The binder in this series, an antibody Fv, covers a mixed surface on the protein with UniProt accession C3MJB8: the face of a helix near the N-terminus, a loop, and neighbouring strands bearing hydrophobic and basic side chains.

Target sequence: MRIKNKIKKRIIELIELAYITARKGDLELAREYIKLAEMYSRKGRIKIPLKYKRMFCRKCYTPLITGVTERRRIRSKILIRTCLICNWQRRYVLSRNKGSNKEN

Starting design: VH: EVQLLESGGDLVQPGGSLRLSCAASGFTFDRHAMSWVRQAPGKGLEWVSWISGIGYTTEYADSVKGRFTISRDNSQNTLYLQMNSLRVEDTAVYICAREDYDFWSGYIYFDHWGQGTLVTVSS VL: DIQMTQSPSSLSASVGDRVTITCRASQSIKSALAWFQQKPGKAPKSLIYAASSRQSKVPTQFSGSGSGTDFTLTISSLQPEDFATYYCQQSYSTPYTFGGGTKVEIK

The two are predicted to dock like this:
């Protein structure tokens, strides 16, 4: 059967669960869900969709909740996201076409 | 064009059951969490229930927990609300709402709303 | 649960007037606040999200401000089509909660 589609669905479920868990204040459990999703992604060689990949810190695996676990700044059409747990930053270039955003 | 069309509202007696549907079109349905929001006649808006885009997680207002069940069929682009043990205070227009995430601000909000379907619970 | 206190509950205004509507959260919701417009018998229409971001195709007389617990919707010059009821809503945590509404009527 389509085993990769089943695993991809499970990866997305874990990331959604992590986000809800983090919003309820349990960051430690939320990070474990993200780590599990990353493990399934690596073992299955399944790409995490961009929407979900942007939902957590790549360094410490904390779900990124604006104003709670991350800070956002926009400078010169660059979005800077800072994880408030580990201070890791990612930069995104604003594009007039929404589907062409780029990361530095 | 995003369209949300509710149906299934009716007059029912207290203790009765009803199933509401919300037909969605004009967008990738499984990419969006959805909510039911209700508005009693002449009153404000009250959030009822929420379901994730893939349907794995759900949330309920305390006033409906244990009586209402939100679900979705992503193959048919349809959101549902099963309402059991209905009470007079459940009388409202029930409106489905699409959640969107704005990447640049990082916040979620309801960006599209249906017209609603009227549920009347009375003896 | 986060309570949203909206004021005033109603107001009367003339075309061209500047209108302000306030919304207060019972605890900090950062900027997770939206404003909606609703006319009788119609679907709600999203105006403002993230406290101050205008939704696409929303006219420029609408603006939002605030963060934390105190938020304001401003209509800089009221147009004939702006007579409606306005609601704020927090999306910080479930249950999502709404203000009681502000009905803006013709003077």
């Amino acid at each position: 059967m389509r085993i990769k589609n089943k695993i991809k669905k499970r990866i997305i479920e874990l990331i959604e669960l992590a986000y809800i868990t983090a919003r309820k204040g349990d960051l430690e459990l939320a990070r474990e869900y993200i780590k599990l999703a990353e493990m399934y992604s690596r073992k299955g060689r399944i790409k995490i969709p961009l929407k979900y990949k942007r939902m957590f810190c790549r360094k410490c695996y904390t779900p990124l909740i604006t104003g709670v676990t991350e800070r956002r700044r926009i400078r010169s059409k660059i979005l800077i996201r800072t994880c408030l747990i580990c201070n890791w930053q990612r930069r995104y270039v604003l594009s007039r076409n929404k589907g062409s955003n780029k990361e530095n | 064009e995003v369209q949300l069309l509710e149906s299934g509202g009716d007059l029912v007696q207290p203790g009765g059951s009803l199933r509401l549907s919300c037909a969605a079109s004009g967008f990738t349905f499984d990419r969006h969490a959805m909510s039911w929001v209700r508005q009693a006649p002449g009153k404000g808006l009250e959030w009822v229930s929420w379901i994730s885009g893939i349907g794995y997680t759900t949330e309920y207002a305390d006033s409906v927990k244990g009586r209402f069940t939100i679900s979705r069929d992503n193959s048919q682009n349809t959101l549902y609300l099963q309402m059991n043990s209905l009470r007079v205070e459940d009388t409202a227009v029930y409106i489905c709402a699409r959640e969107d995430y704005d990447f640049w601000s990082g916040y979620i909000y309801f960006d599209h709303w249906g017209q609603g379907t009227l549920v009347t619970v009375s003896s | 649960d986060i309570q949203m206190t909206q004021s005033p509950s109603s107001l009367s205004a003339s075309v061209g007037d500047r209108v302000t509507i306030t919304c207060r959260a019972s605890q900090s919701i950062k900027s997770a606040l939206a404003w909606f417009q609703q006319k009788p018998g119609k679907a709600p229409k999203s105006l403002i999200y993230a406290a101050s971001s205008r939704q696409s195709k929303v006219p420029t007389q609408f603006s939002g401000s605030g963060s934390g617990t105190d938020f304001t919707l401003t209509i800089s010059s009221l147009q004939p089509e702006d007579f409606a009821t306005y609601y704020c809503q927090q999306s910080y945590s479930t249950p999502y909660t709404f203000g009681g509404g502000t009905k803006v009527e013709i003077k």

All structures and changes in binding here are computed, not measured. Binder residues are marked HC (heavy chain) or LC (light chain), and unmarked residues belong to the target. Numbering is sequential along each chain. Each trial is compared with the parent sequence, the best design so far.

## Trial 1: HC T57N

Problem: HC T57 rests against I20 on the target helix. Is HC T57N likely to reinforce the interaction?

Solution: No, predicted binding stays about level, and the parent sequence stands. Asparagine also reaches I20, suggesting that this contact does not require threonine.

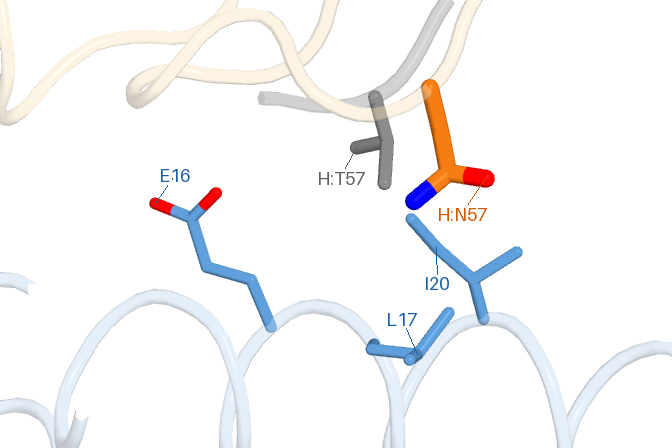
HC T57N with target E16, L17 and I20; the old side chain is gray, the new one orange and target residues blue. Each close-up shows one of several predicted models, with close polar atoms joined by dashes; a bond that most other predictions lack is treated as absent in the text.

## Trial 2: LC A32D

Problem: LC A32, in CDR-L1, has no consistent contact with the target. Is the LC A32D variant a weaker or stronger partner?

Solution: Far weaker, by prediction, and it is dropped. No reliable bound arrangement emerges. One possible reason is the cost of burying a charge at the interface.

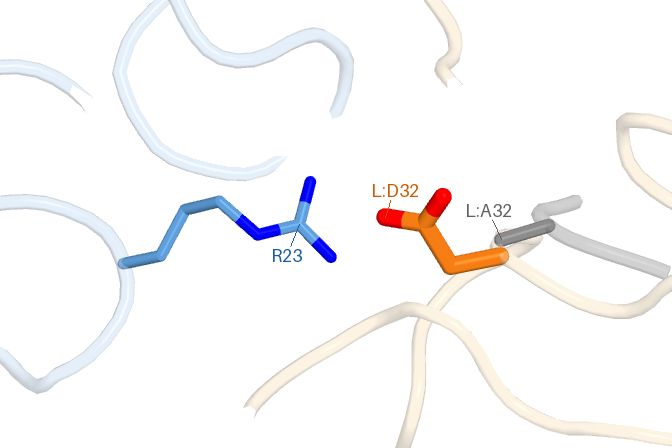
LC A32D with target R23.

## Trial 3: LC A32W

Problem: Does LC A32W, replacing that same unengaged alanine, raise, lower or preserve binding?

Solution: It raises predicted binding and joins the parent sequence. The binder shifts, and tryptophan lies against I65 and T66, hydrogen bonding to the T66 backbone. Its broad ring and NH donor probably suit this loop in a way alanine and aspartate cannot.

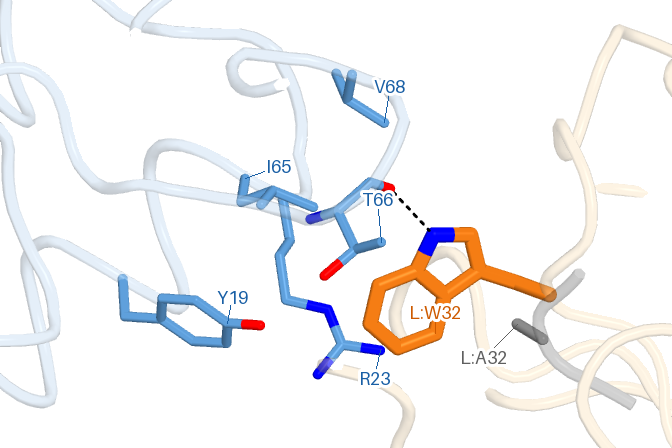
LC A32W with target Y19, R23, I65, T66 and V68.

## Trial 4: LC S93Y

Problem: LC S93, in CDR-L3, only grazes R23. Is LC S93Y a gain, a loss or neutral?

Solution: A predicted gain, and it is carried forward. Tyrosine settles against R23, probably because its ring offers the long arginine side chain more surface.

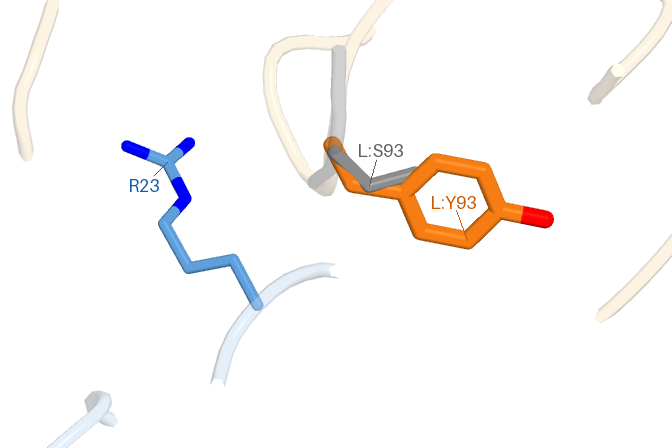
LC S93Y with target R23.

## Trial 5: HC S105Q

Problem: HC S105 brushes T66 and R72. Is HC S105Q affinity-enhancing, affinity-reducing or affinity-neutral?

Solution: Affinity-neutral in the model, so serine stays. The binder repositions, but glutamine merely skims those residues and the target's C-terminal tail, apparently adding little.

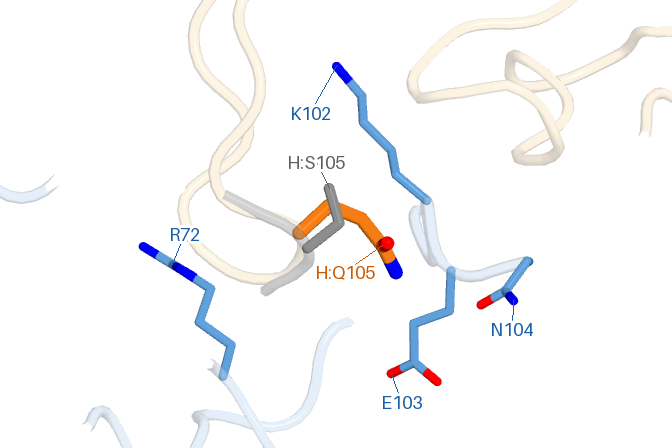
HC S105Q with target R72, K102, E103 and N104.

## Trial 6: HC I108Q

Problem: HC I108 sits against Y19 on the helix. How does HC I108Q affect binding?

Solution: Predicted binding is essentially unaltered, and the mutation is not kept. Glutamine hydrogen bonds to Y19 and R23, which may compensate for lost hydrophobic contact.

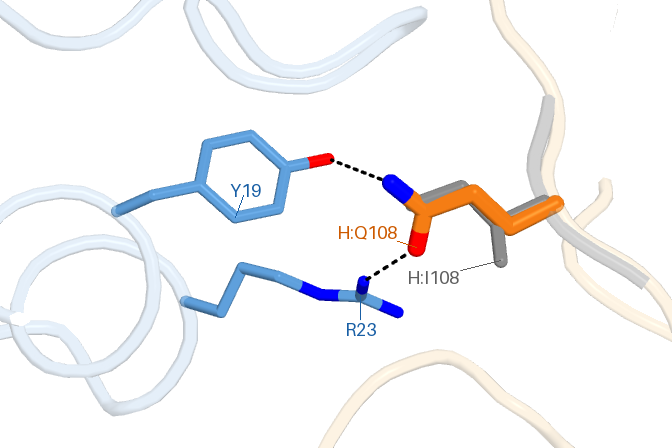
HC I108Q with target Y19 and R23.

## Trial 7: HC S105W

Problem: HC S105 has only glancing contact with T66 and R72. Is HC S105W likely to reinforce the interaction?

Solution: No, it is expected to stay much as it is, and serine remains. The new ring meets I74, but neighbouring HC W104 loses its hold on R72, L79 and Y92. These changes may cancel.

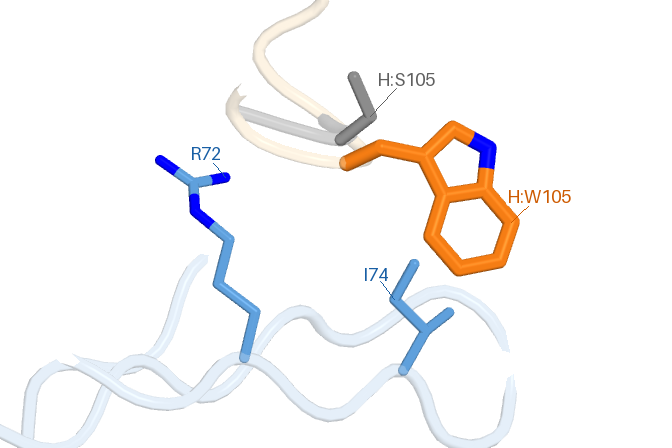
HC S105W with target R72 and I74.

## Trial 8: HC I108V

Problem: HC I108V shortens the side chain that leans on Y19. Is this variant a weaker or stronger partner?

Solution: Weaker, the model suggests, so it is set aside. Valine scarcely reaches Y19 or R23. It probably gives up packing without the hydrogen bonds that glutamine offers in exchange.

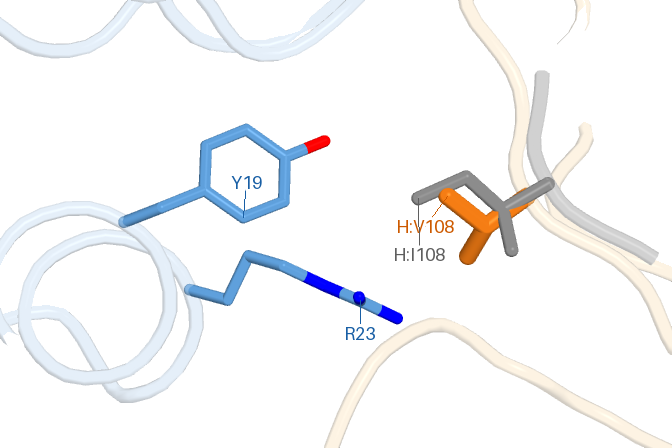
HC I108V with target Y19 and R23.

## Trial 9: HC I108Y

Problem: HC I108Y swaps the isoleucine touching Y19 for an aromatic residue. Does it raise, lower or preserve binding?

Solution: It raises predicted binding slightly and enters the parent sequence. Tyrosine keeps the Y19 contact, and contact between aromatic rings may explain the small advantage.

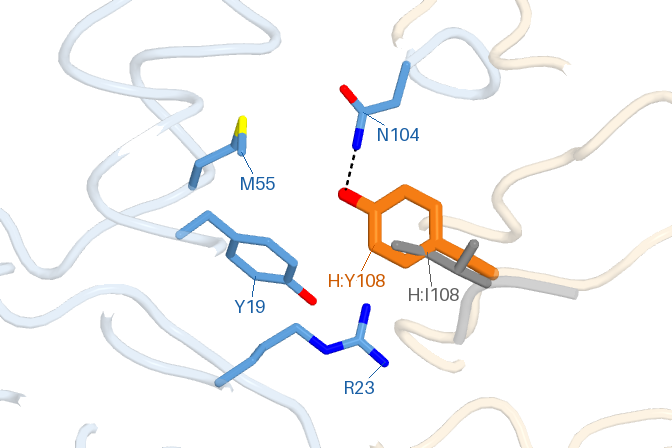
HC I108Y with target Y19, R23, M55 and N104.

## Trial 10: HC G106T

Problem: The backbone of HC G106 hydrogen bonds to T66. Is HC G106T a gain, a loss or neutral?

Solution: A large predicted loss, so glycine stays. The variant cannot be placed on the target with confidence. The binder's loop may need glycine's unusual backbone angles, or may lack room for a branched side chain.

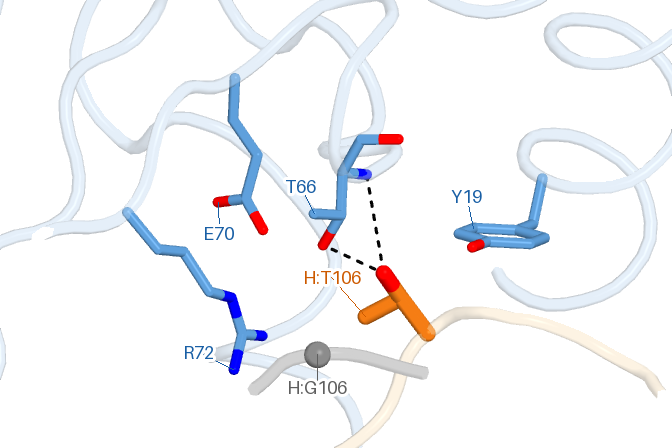
HC G106T with target Y19, T66, E70 and R72.

## Trial 11: HC I54T and HC T57R

Problem: In the parent sequence, HC I54 touches I12, while HC T57 contacts I20 and hydrogen bonds to E16. Together, are HC I54T and HC T57R affinity-enhancing, affinity-reducing or affinity-neutral?

Solution: Affinity-neutral by prediction, and neither is kept. HC T54 hydrogen bonds to E16, while HC R57 lies along E16, L17 and I20 without such a bond. The pair may simply relocate an interaction, though their separate effects are unknown.

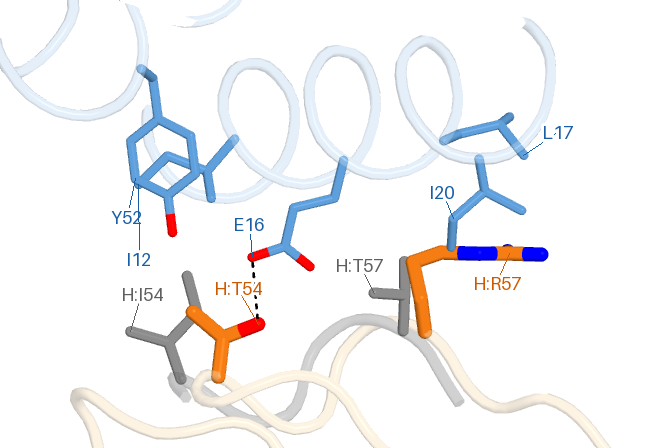
HC I54T and HC T57R with target I12, E16, L17, I20 and Y52.

## Trial 12: HC R31D and HC I54S

Problem: HC R31 rests on E103 in the target's tail, and HC I54 on I12. What is the combined effect of HC R31D and HC I54S?

Solution: Favourable: predicted binding improves, and both join the parent sequence. HC S54 hydrogen bonds to E16, and HC D31 just reaches K51. A hydroxyl plausibly suits the glutamate, and an acid may suit this basic target, but neither mutation can be credited alone.

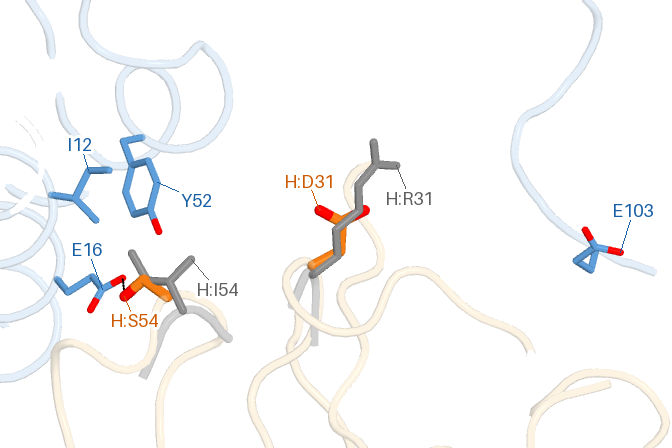
HC R31D and HC I54S with target I12, E16, Y52 and E103.

## Trial 13: HC E59D

Problem: HC E59 touches I20 and forms a salt bridge with K24. Is HC E59D likely to reinforce the interaction?

Solution: No, modelled binding is about the same, and glutamate stays. The shorter acid loses I20 but keeps the salt bridge, which may be the more important contact.

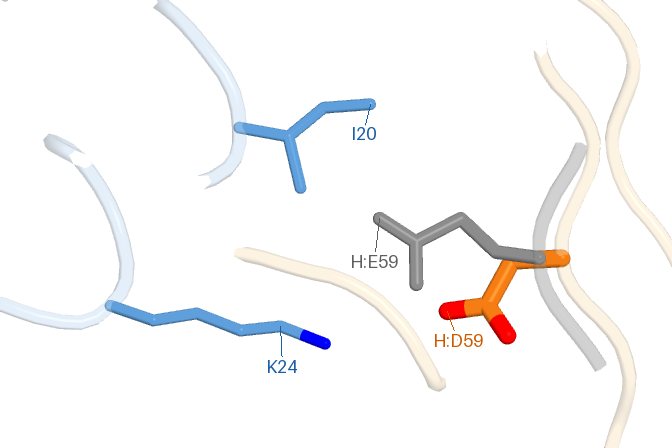
HC E59D with target I20 and K24.

## Trial 14: HC F103Y

Problem: HC F103 nestles among R54, L79 and Y92, and its backbone hydrogen bonds to R72. Is the HC F103Y variant a weaker or stronger partner?

Solution: Neither, by prediction, so the parent sequence stands. Tyrosine keeps R72 and L79 but trades R54 and Y92 for N101 and E103, hydrogen bonding to the latter. The exchange seems roughly even.

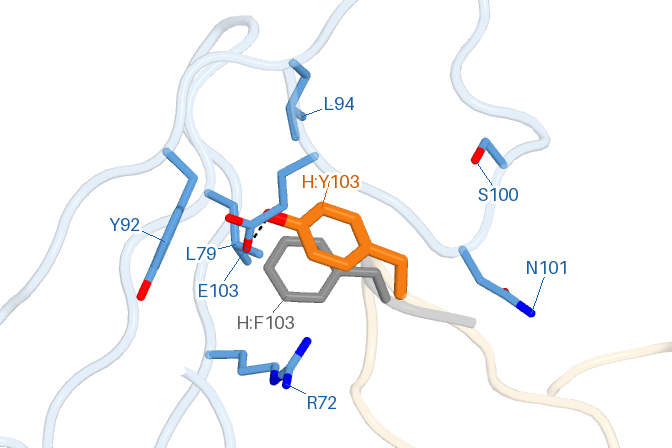
HC F103Y with target R72, L79, Y92, L94, S100, N101 and E103.

## What this target wants

The best design carries LC A32W, LC S93Y, HC I108Y, HC R31D and HC I54S. It is predicted to bind far better than the start, with a confidently modelled interface.

Final design: VH: EVQLLESGGDLVQPGGSLRLSCAASGFTFDDHAMSWVRQAPGKGLEWVSWISGSGYTTEYADSVKGRFTISRDNSQNTLYLQMNSLRVEDTAVYICAREDYDFWSGYYYFDHWGQGTLVTVSS VL: DIQMTQSPSSLSASVGDRVTITCRASQSIKSWLAWFQQKPGKAPKSLIYAASSRQSKVPTQFSGSGSGTDFTLTISSLQPEDFATYYCQQSYYTPYTFGGGTKVEIK

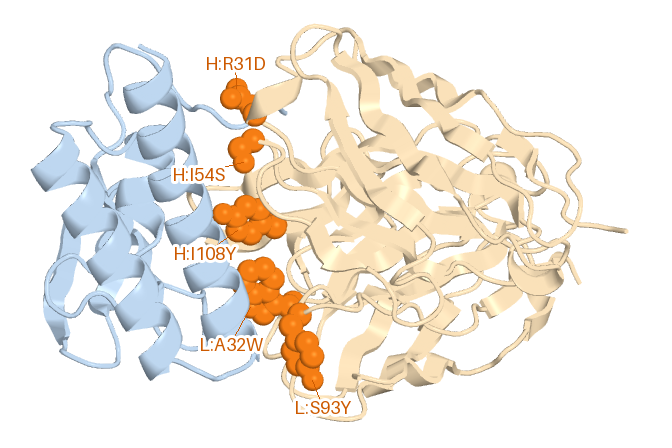
The whole final complex, with the target pale blue, the binder pale orange and side chains that differ from the start as orange spheres.

Along the target helix, the predictions favour small hydroxyl side chains around E16 (HC S52, HC S54 and HC T57), although HC S54 is tested only alongside HC D31. They also favour an acid at HC 59 facing K24 and, slightly, tyrosine at HC 108 against Y19.

Elsewhere, aromatic residues carry much of the modelled interface. HC F103 and HC W104 cover the strands and join HC Y101 in hydrogen bonding to R72, while LC W32 and HC Y107 meet the loop at T66. Tyrosine is also favoured at LC 93, though its R23 contact is not a steady feature of the final model.

The predictions argue against aspartate at LC 32, valine at HC 108 and threonine in place of HC G106, and they show no benefit from enlarging HC S105.